# Editing a nanobody against a nucleotidyltransferase domain-containing protein

The target is a nucleotidyltransferase domain-containing protein from Candidatus Acidulodesulfobacterales.

Target sequence: MKSLKTLNLKDNEVQAITELKKRILQLYPDAAIVLFGSKARGDFNKDSDIDLLILLDAAVNSKVESNIISNALSNVYLKYPDNVFNILIKNENEWNHYKGNPFLKENINKEGIYI

Starting nanobody, numbered sequentially along the chain: QVQLQESGGGLVQPGGSLRLSCAASGRITKDDYRSWFRQAPGKEREFVAVASGDEGKTFYADSVQGRFTVSRDDAKNTVYLQMNSLKPEDTAVYYCAIFDKGRGGGYKFYWGQGTQVTVSS

In silico complex, binder last:
Amino acid sequence: MKSLKTLNLKDNEVQAITELKKRILQLYPDAAIVLFGSKARGDFNKDSDIDLLILLDAAVNSKVESNIISNALSNVYLKYPDNVFNILIKNENEWNHYKGNPFLKENINKEGIYI
Amino acid sequence: QVQLQESGGGLVQPGGSLRLSCAASGRITKDDYRSWFRQAPGKEREFVAVASGDEGKTFYADSVQGRFTVSRDDAKNTVYLQMNSLKPEDTAVYYCAIFDKGRGGGYKFYWGQGTQVTVSS
Repeated sequence: MKSLKTLNLKDNEVQAITELKKRILQLYPDAAIVLFGSKARGDFNKDSDIDLLILLDAAVNSKVESNIISNALSNVYLKYPDNVFNILIKNENEWNHYKGNPFLKENINKEGIYI
Repeated sequence: QVQLQESGGGLVQPGGSLRLSCAASGRITKDDYRSWFRQAPGKEREFVAVASGDEGKTFYADSVQGRFTVSRDDAKNTVYLQMNSLKPEDTAVYYCAIFDKGRGGGYKFYWGQGTQVTVSS
């Protein structure tokens, strides 16, 4: 599995992802965070989003999403405002039985980097 | 692109009430999260309340639960914070924030300029 530091990301992006991971784990200590998309593949440009999958033991509802947005992502945007995150928040069991875009599931399984 | 205009801050005695308003200009989705945060001197900005567009749910920080009520008016692109039973520890700059879950999954967080709330004898 590739480490975040071996990817050709900007220092600002590495710092933003690291801070977000820290704050999410403070809220949900058992969370897994997976970088996917162009940043994980290495074929990104300056306008590319940071694509993250956040896997939780807890059921994912508007309360959980609000908690992550309000008490993790908001702080990261304040400190690192030039970053744009594309965040998918899923319960781990539901992810294992994901009925959405099957190409997304397959791509994350192949290219995702646990961070 | 989205501008937030806050109003309603001021000086109030302990036990008093204030109602904050925040009007958004520009287009945002109805699935957005409309929130209030606050920042006391020397402290990190902290979450106060959020109204989701989905299902109309509201969530509050423990410190304000039962005293503050967040609401939204989607037709006016406005979020409100009714603050009752105010305490000196509620003294802070209050910020409106909107978290817009854009159609492509990207997330934008928009902040207001802040309005001062002072609770003092």

All structures and binding outcomes here are computed predictions, and none comes from a laboratory measurement.

Round 1. The binder's F99, in CDR3, rests against I69 on a target helix. Would F99Y hurt the binder's grip? No, predicted binding holds steady, and the starting design remains the reference. Tyrosine keeps the I69 contact and also reaches the target's L73, so this spot seems to accept either ring.

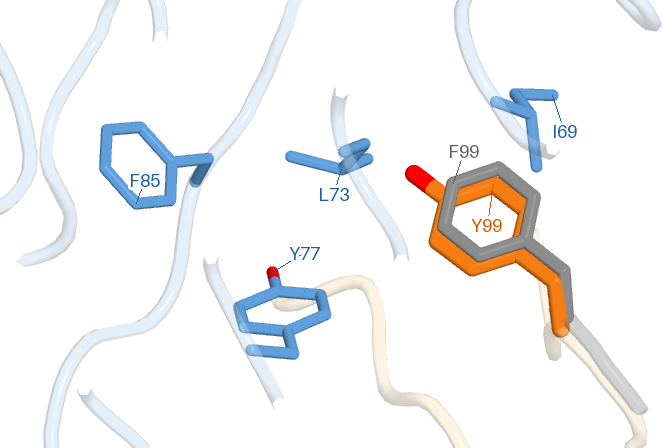
F99Y near target I69, L73, Y77 and F85, with the old side chain gray, the new one orange and target residues blue. The close-ups each come from a single predicted structure, whose polar contacts are dashed; the text goes by what most predictions agree on, which may be fewer bonds.

Round 2. The binder's Y33, in CDR1, hydrogen-bonds to target E65 and lies against E65, S66 and I69, while F109, in CDR3, covers target S74 and Y77. Should Y33F/F109R be carried forward? No, it seems to undermine predicted binding severely. The variant has no reliable docked position. Losing a hydroxyl or replacing a ring with a charged chain could each matter, and this pair cannot separate them.

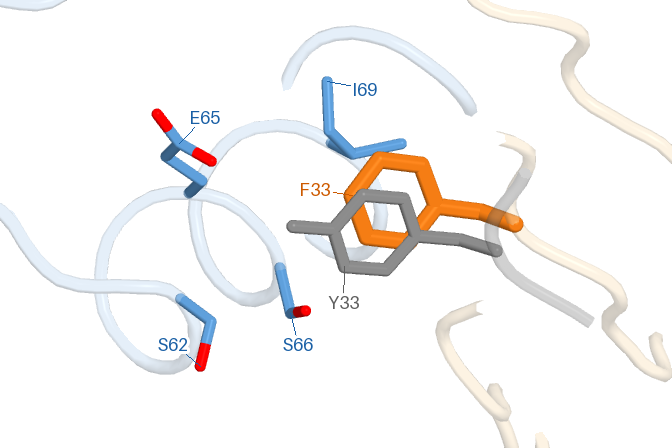
Y33F near target S62, E65, S66 and I69.

Round 3. G105, in the binder's CDR3, only skims the target strand at F85, N86 and I87. Is G105F affinity-enhancing, affinity-reducing or neutral? It is predicted to be neutral and is not kept. The ring merely grazes target I87 and L104, apparently adding bulk without finding a snug place.

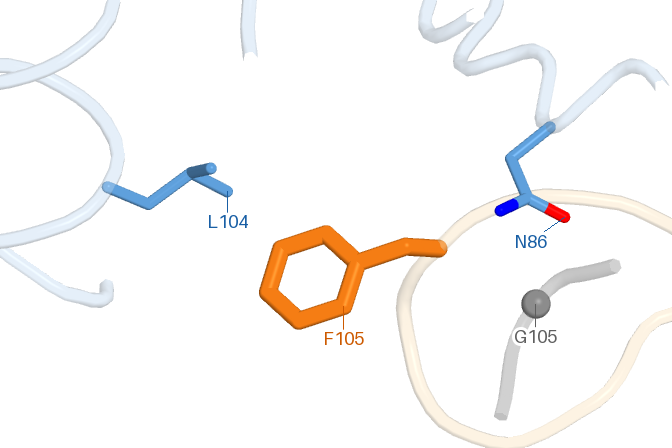
G105F near target N86 and L104.

Round 4. What does F99L do to binding, given that the binder's F99 leans on target I69? It greatly impairs predicted binding, leaving the complex uncertain. Leucine is hydrophobic too, but since tyrosine is tolerated here, the position probably needs the reach and flat face of an aromatic ring.

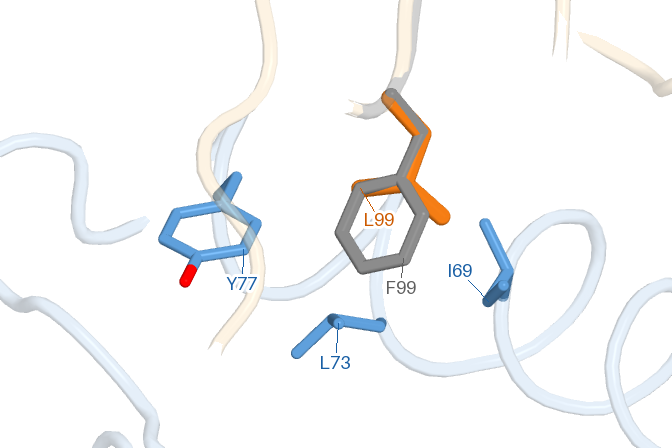
F99L, with the variant laid onto the earlier design's pose, near target I69, L73 and Y77.

Round 5. The binder's K108, in CDR3, has no consistent contact with the target. How would K108I change the interaction? It is predicted to weaken it, and the binder's placement becomes doubtful. Contacts do not explain this, though a branched, hydrophobic side chain might disturb the loop's shape.

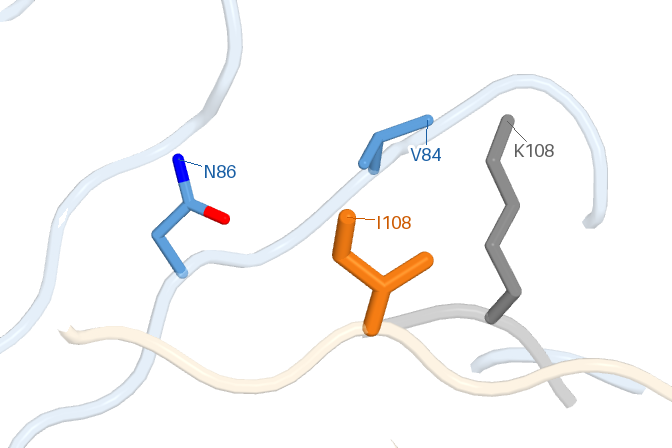
K108I near target V84 and N86.

Round 6. The binder's F109 sits against target S74 and Y77. Would F109Q hurt its grip? Yes, predicted binding falls sharply, with no dependable arrangement of the two chains. Glutamine here and arginine in round 2 both replace a ring with a flexible polar chain, suggesting that this stretch of helix prefers a broad nonpolar partner.

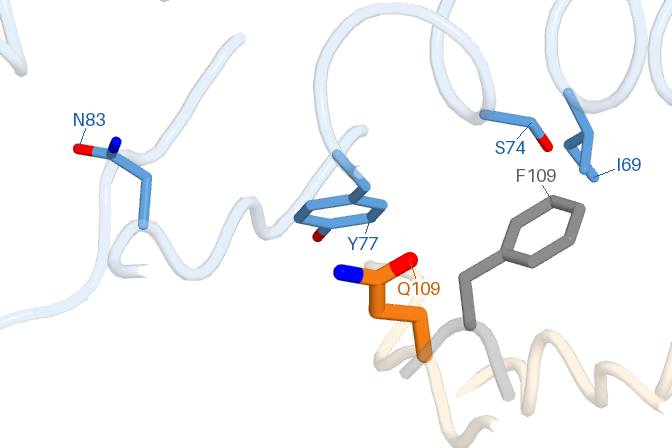
F109Q near target I69, S74, Y77 and N83.

Round 7. E55, in the binder's CDR2, just brushes target S62. Should E55D be carried forward? Yes, it seems to boost predicted binding, and this variant becomes the reference. D55 forms a hydrogen bond with S62. Aspartate has the same charge on a chain one carbon shorter, which probably positions the carboxylate better.

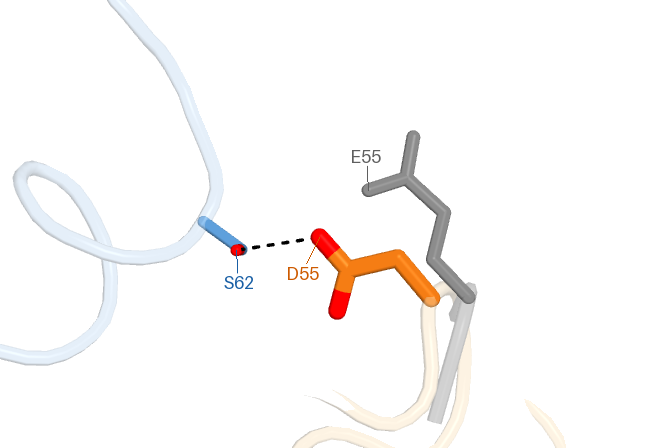
E55D near target S62.

Round 8. The binder's Y33 still hydrogen-bonds to target E65 and contacts S66 and I69. Is Y33F alone affinity-enhancing, affinity-reducing or neutral? The prediction is neutral, so the reference keeps tyrosine. F33 meets the same three residues without the hydrogen bond, while binder Y107 loses contact with target I87. The hydroxyl looks dispensable, which casts suspicion on F109R in round 2.

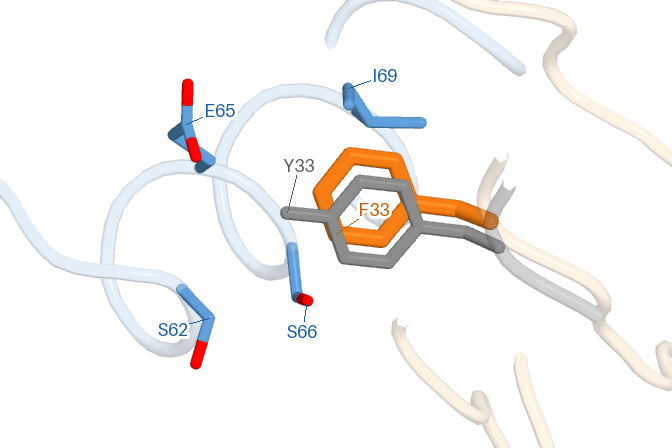
Y33F near target S62, E65, S66 and I69.

Round 9. The binder's Y33 spans target E65, S66 and I69, and V50, in CDR2, also meets S66. What does Y33W/V50F do to binding? It badly impairs predicted binding, and no trustworthy fit emerges. Two enlarged side chains may crowd the same part of the helix, although either could be responsible.

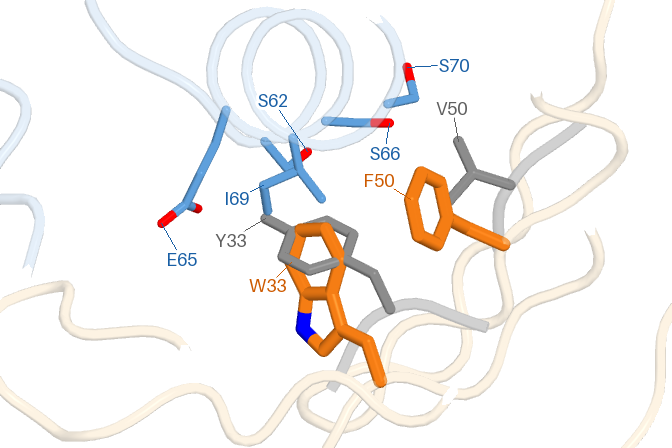
Y33W/V50F near target S62, E65, S66, I69 and S70.

Round 10. The binder's F59, in CDR2, lies over target S62 and K63, near where Y33 meets E65, S66 and I69. How would Y33F/F59I change the interaction? It is expected to weaken it greatly, and the docking is unreliable. Y33F alone is neutral on this reference, so F59I is the likely cause. Isoleucine may be unable to cover the helix as a ring does.

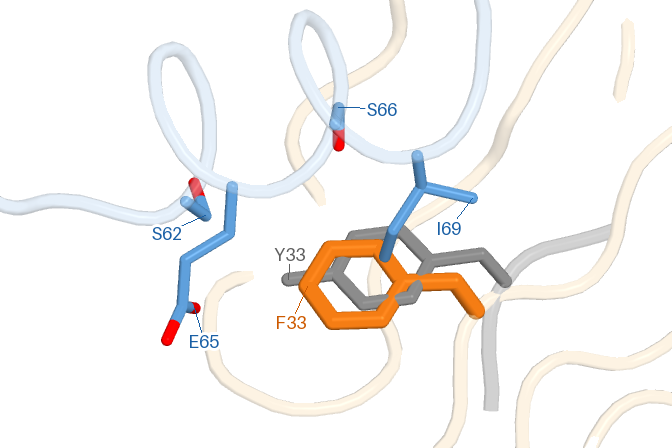
Y33F near target S62, E65, S66 and I69.

Round 11. K57, in the binder's CDR2, makes only glancing contact with target S62. Would K57T hurt the grip? Yes, modelled binding weakens. Threonine touches S62 just as lightly, so the contacts offer no explanation. The lost positive charge or a change in the loop's shape could be involved.

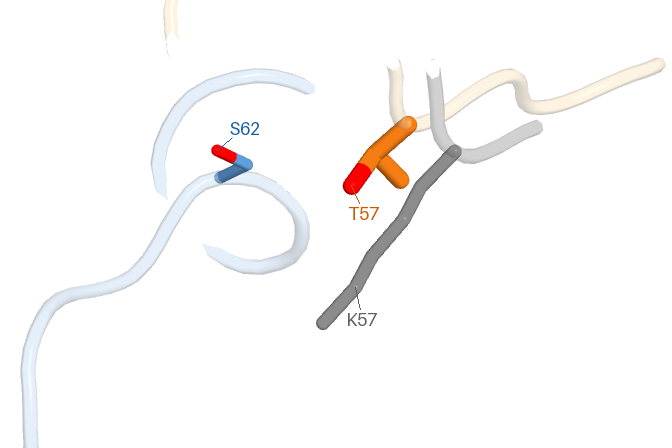
K57T near target S62.

Round 12. The binder's K101, in CDR3, forms a salt bridge with target E65. Should K101N be carried forward? No, it seems to undermine predicted binding. The shorter, uncharged asparagine hardly reaches E65, and the missing charge pair is the probable cost.

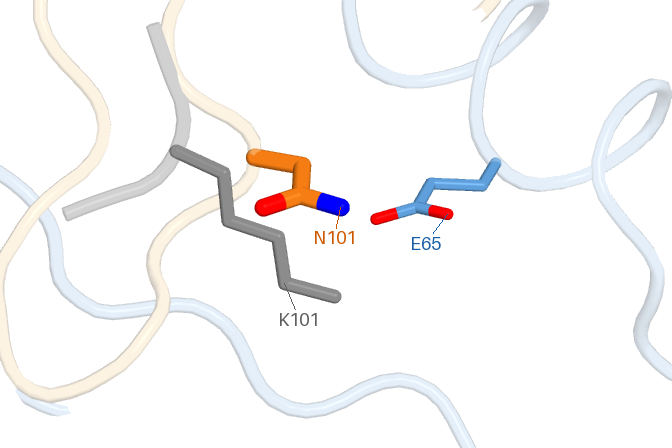
K101N near target E65.

Round 13. S52, in the binder's CDR2, lightly touches target S62. Is S52E affinity-enhancing, affinity-reducing or neutral? It is predicted to be strongly affinity-reducing, with the binder's position left uncertain. Glutamate may be too large for this spot, and its charge could be repelled by the target's nearby E65.

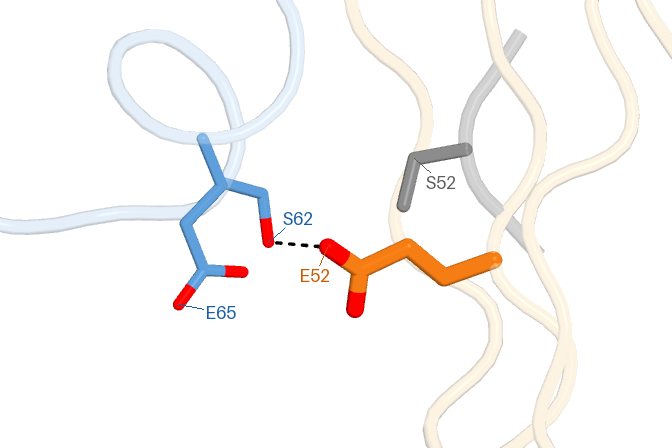
S52E near target S62 and E65.

Round 14. The binder's Y33 engages target E65, S66 and I69. Its Y107, in CDR3, contacts target L73 and I87 and makes backbone hydrogen bonds with Y77 and F85. What does Y33I/Y107V do to binding? It impairs predicted binding. I33 only grazes I69, and V107 retains just the bond to Y77. Both smaller side chains give up contacts, so the loss cannot be assigned to one.

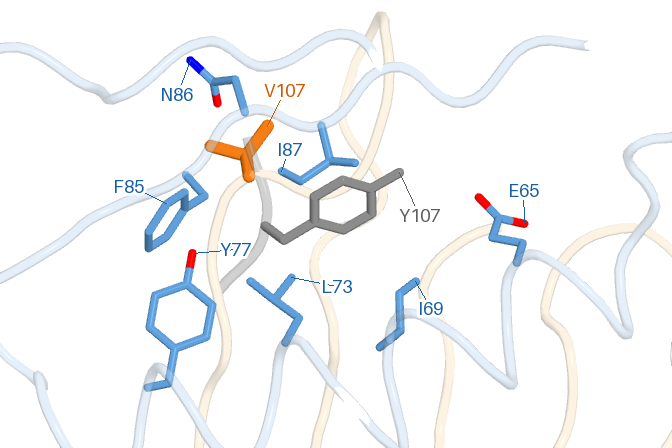
Y107V near target E65, I69, L73, Y77, F85, N86 and I87.

Round 15. G106, in the binder's CDR3, hydrogen-bonds through its backbone to target N86. How would G106I change the interaction? It is predicted to strengthen it, making this variant the reference. I106 nestles against target I69 and pairs backbone to backbone with I87. Binder Y107 loses its bonds to Y77 and F85, and Y33 its contact with S66. Linking the target's helix and strand through one residue apparently outweighs those losses.

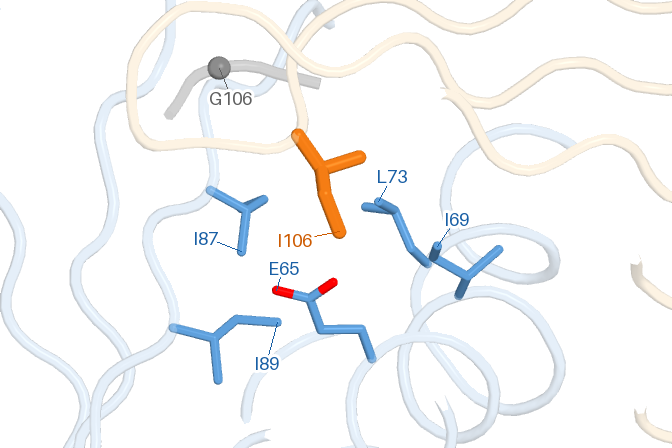
G106I, with the old binder laid onto the new pose, near target E65, I69, L73, I87 and I89.

Round 16. The binder's F59 covers target S62, K63 and S66, while I106 contacts I69 and bonds to the I87 backbone. Would F59T/I106L hurt the grip? Yes, predicted binding drops steeply. L106 preserves both interactions, but T59 scarcely touches K63 and S66. Losing the ring at 59 is the likelier cause, in line with round 10, though neither edit is tested alone.

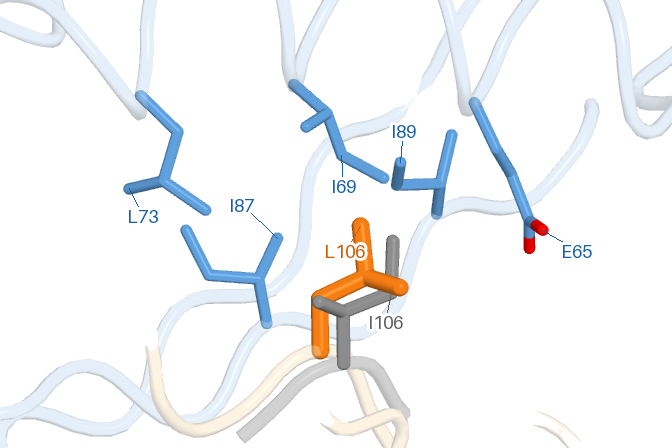
I106L near target E65, I69, L73, I87 and I89.

Round 17. The binder's G105 now skims target N86, I87 and L88, and K108 still has no steady partner. Should G105M/K108S be carried forward? Yes, it seems to boost predicted binding and becomes the reference. M105 lies against all three strand residues, while S108 makes no lasting contact. Flexible methionine may follow the strand better than phenylalanine does in round 3, but the loop has since changed, and K108S could also contribute.

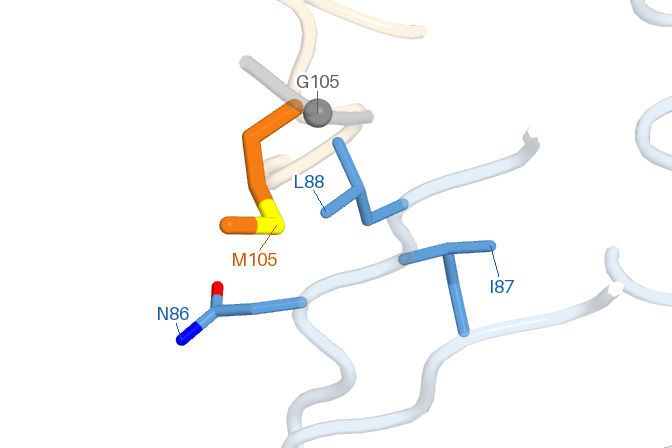
G105M near target N86, I87 and L88.

Round 18. The binder's S52 brushes target S62, and Y107 now only skirts target V84, F85 and N86. Is S52A/Y107N affinity-enhancing, affinity-reducing or neutral? It is predicted to be neutral, and the reference stays. Both new residues keep the same faint contacts, though binder M105 loses its hold on N86. A small residue seems sufficient at 52, and the ring at 107 appears to matter little in this design.

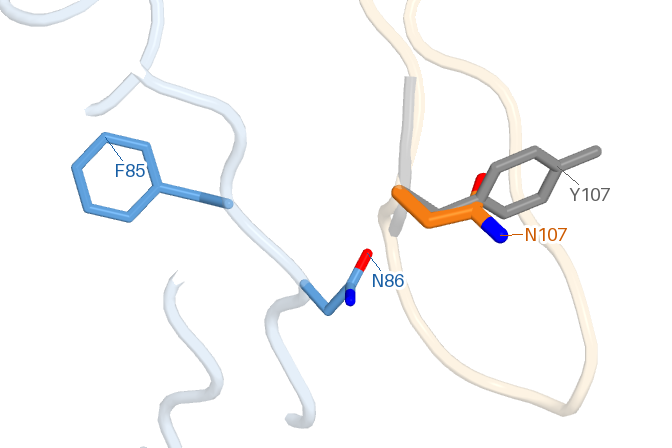
Y107N near target F85 and N86.

The best design overall comes from round 17 and carries E55D/G105M/G106I/K108S. Its predicted binding is far better than the starting design's, although confidence in the modelled interface is only moderate.

Final sequence: QVQLQESGGGLVQPGGSLRLSCAASGRITKDDYRSWFRQAPGKEREFVAVASGDDGKTFYADSVQGRFTVSRDDAKNTVYLQMNSLKPEDTAVYYCAIFDKGRGMIYSFYWGQGTQVTVSS

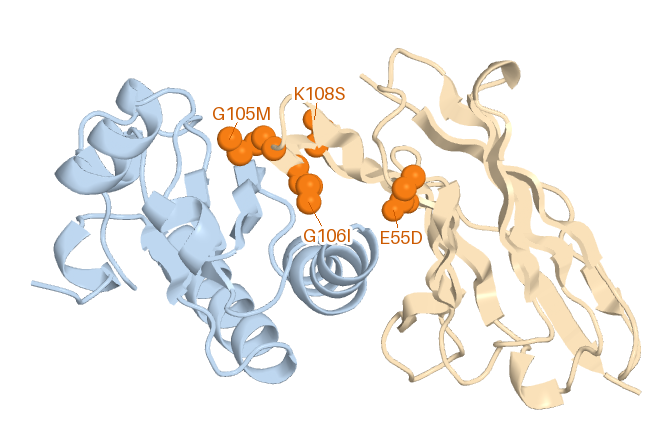
The whole final complex, with the target pale blue, the binder pale orange and side chains that differ from the start as orange spheres.

The predictions favor a binder that covers the target's helical surface from S62 to L78 with aromatic rings. The clearest cases are binder position 99, where phenylalanine or tyrosine meets I69, and F109 against Y77. A ring also appears important at 59, over S62, K63 and S66, and tyrosine or phenylalanine suits 33. The binder's framework residues F37, F47, R45 and W111 contact target S70, S74 and L78, but their importance is untested.

Among polar contacts, the predictions favor lysine at binder position 101 to pair with target E65, and aspartate at 55 to bond with S62. They also favor a CDR3 that engages the target strand, with isoleucine at 106 touching I69 while its backbone pairs with I87, and methionine at 105, tested only with S108, lying along N86 to L88.

The edits to avoid, on these predictions, are replacing the binder's rings at 59, 99 or 109 with nonaromatic side chains, enlarging 33 and 50 together, shrinking 33 and 107 together, placing glutamate at 52 and removing the charge at 101. K57T and K108I are disfavored too, so a residue with little target contact is not necessarily free to change.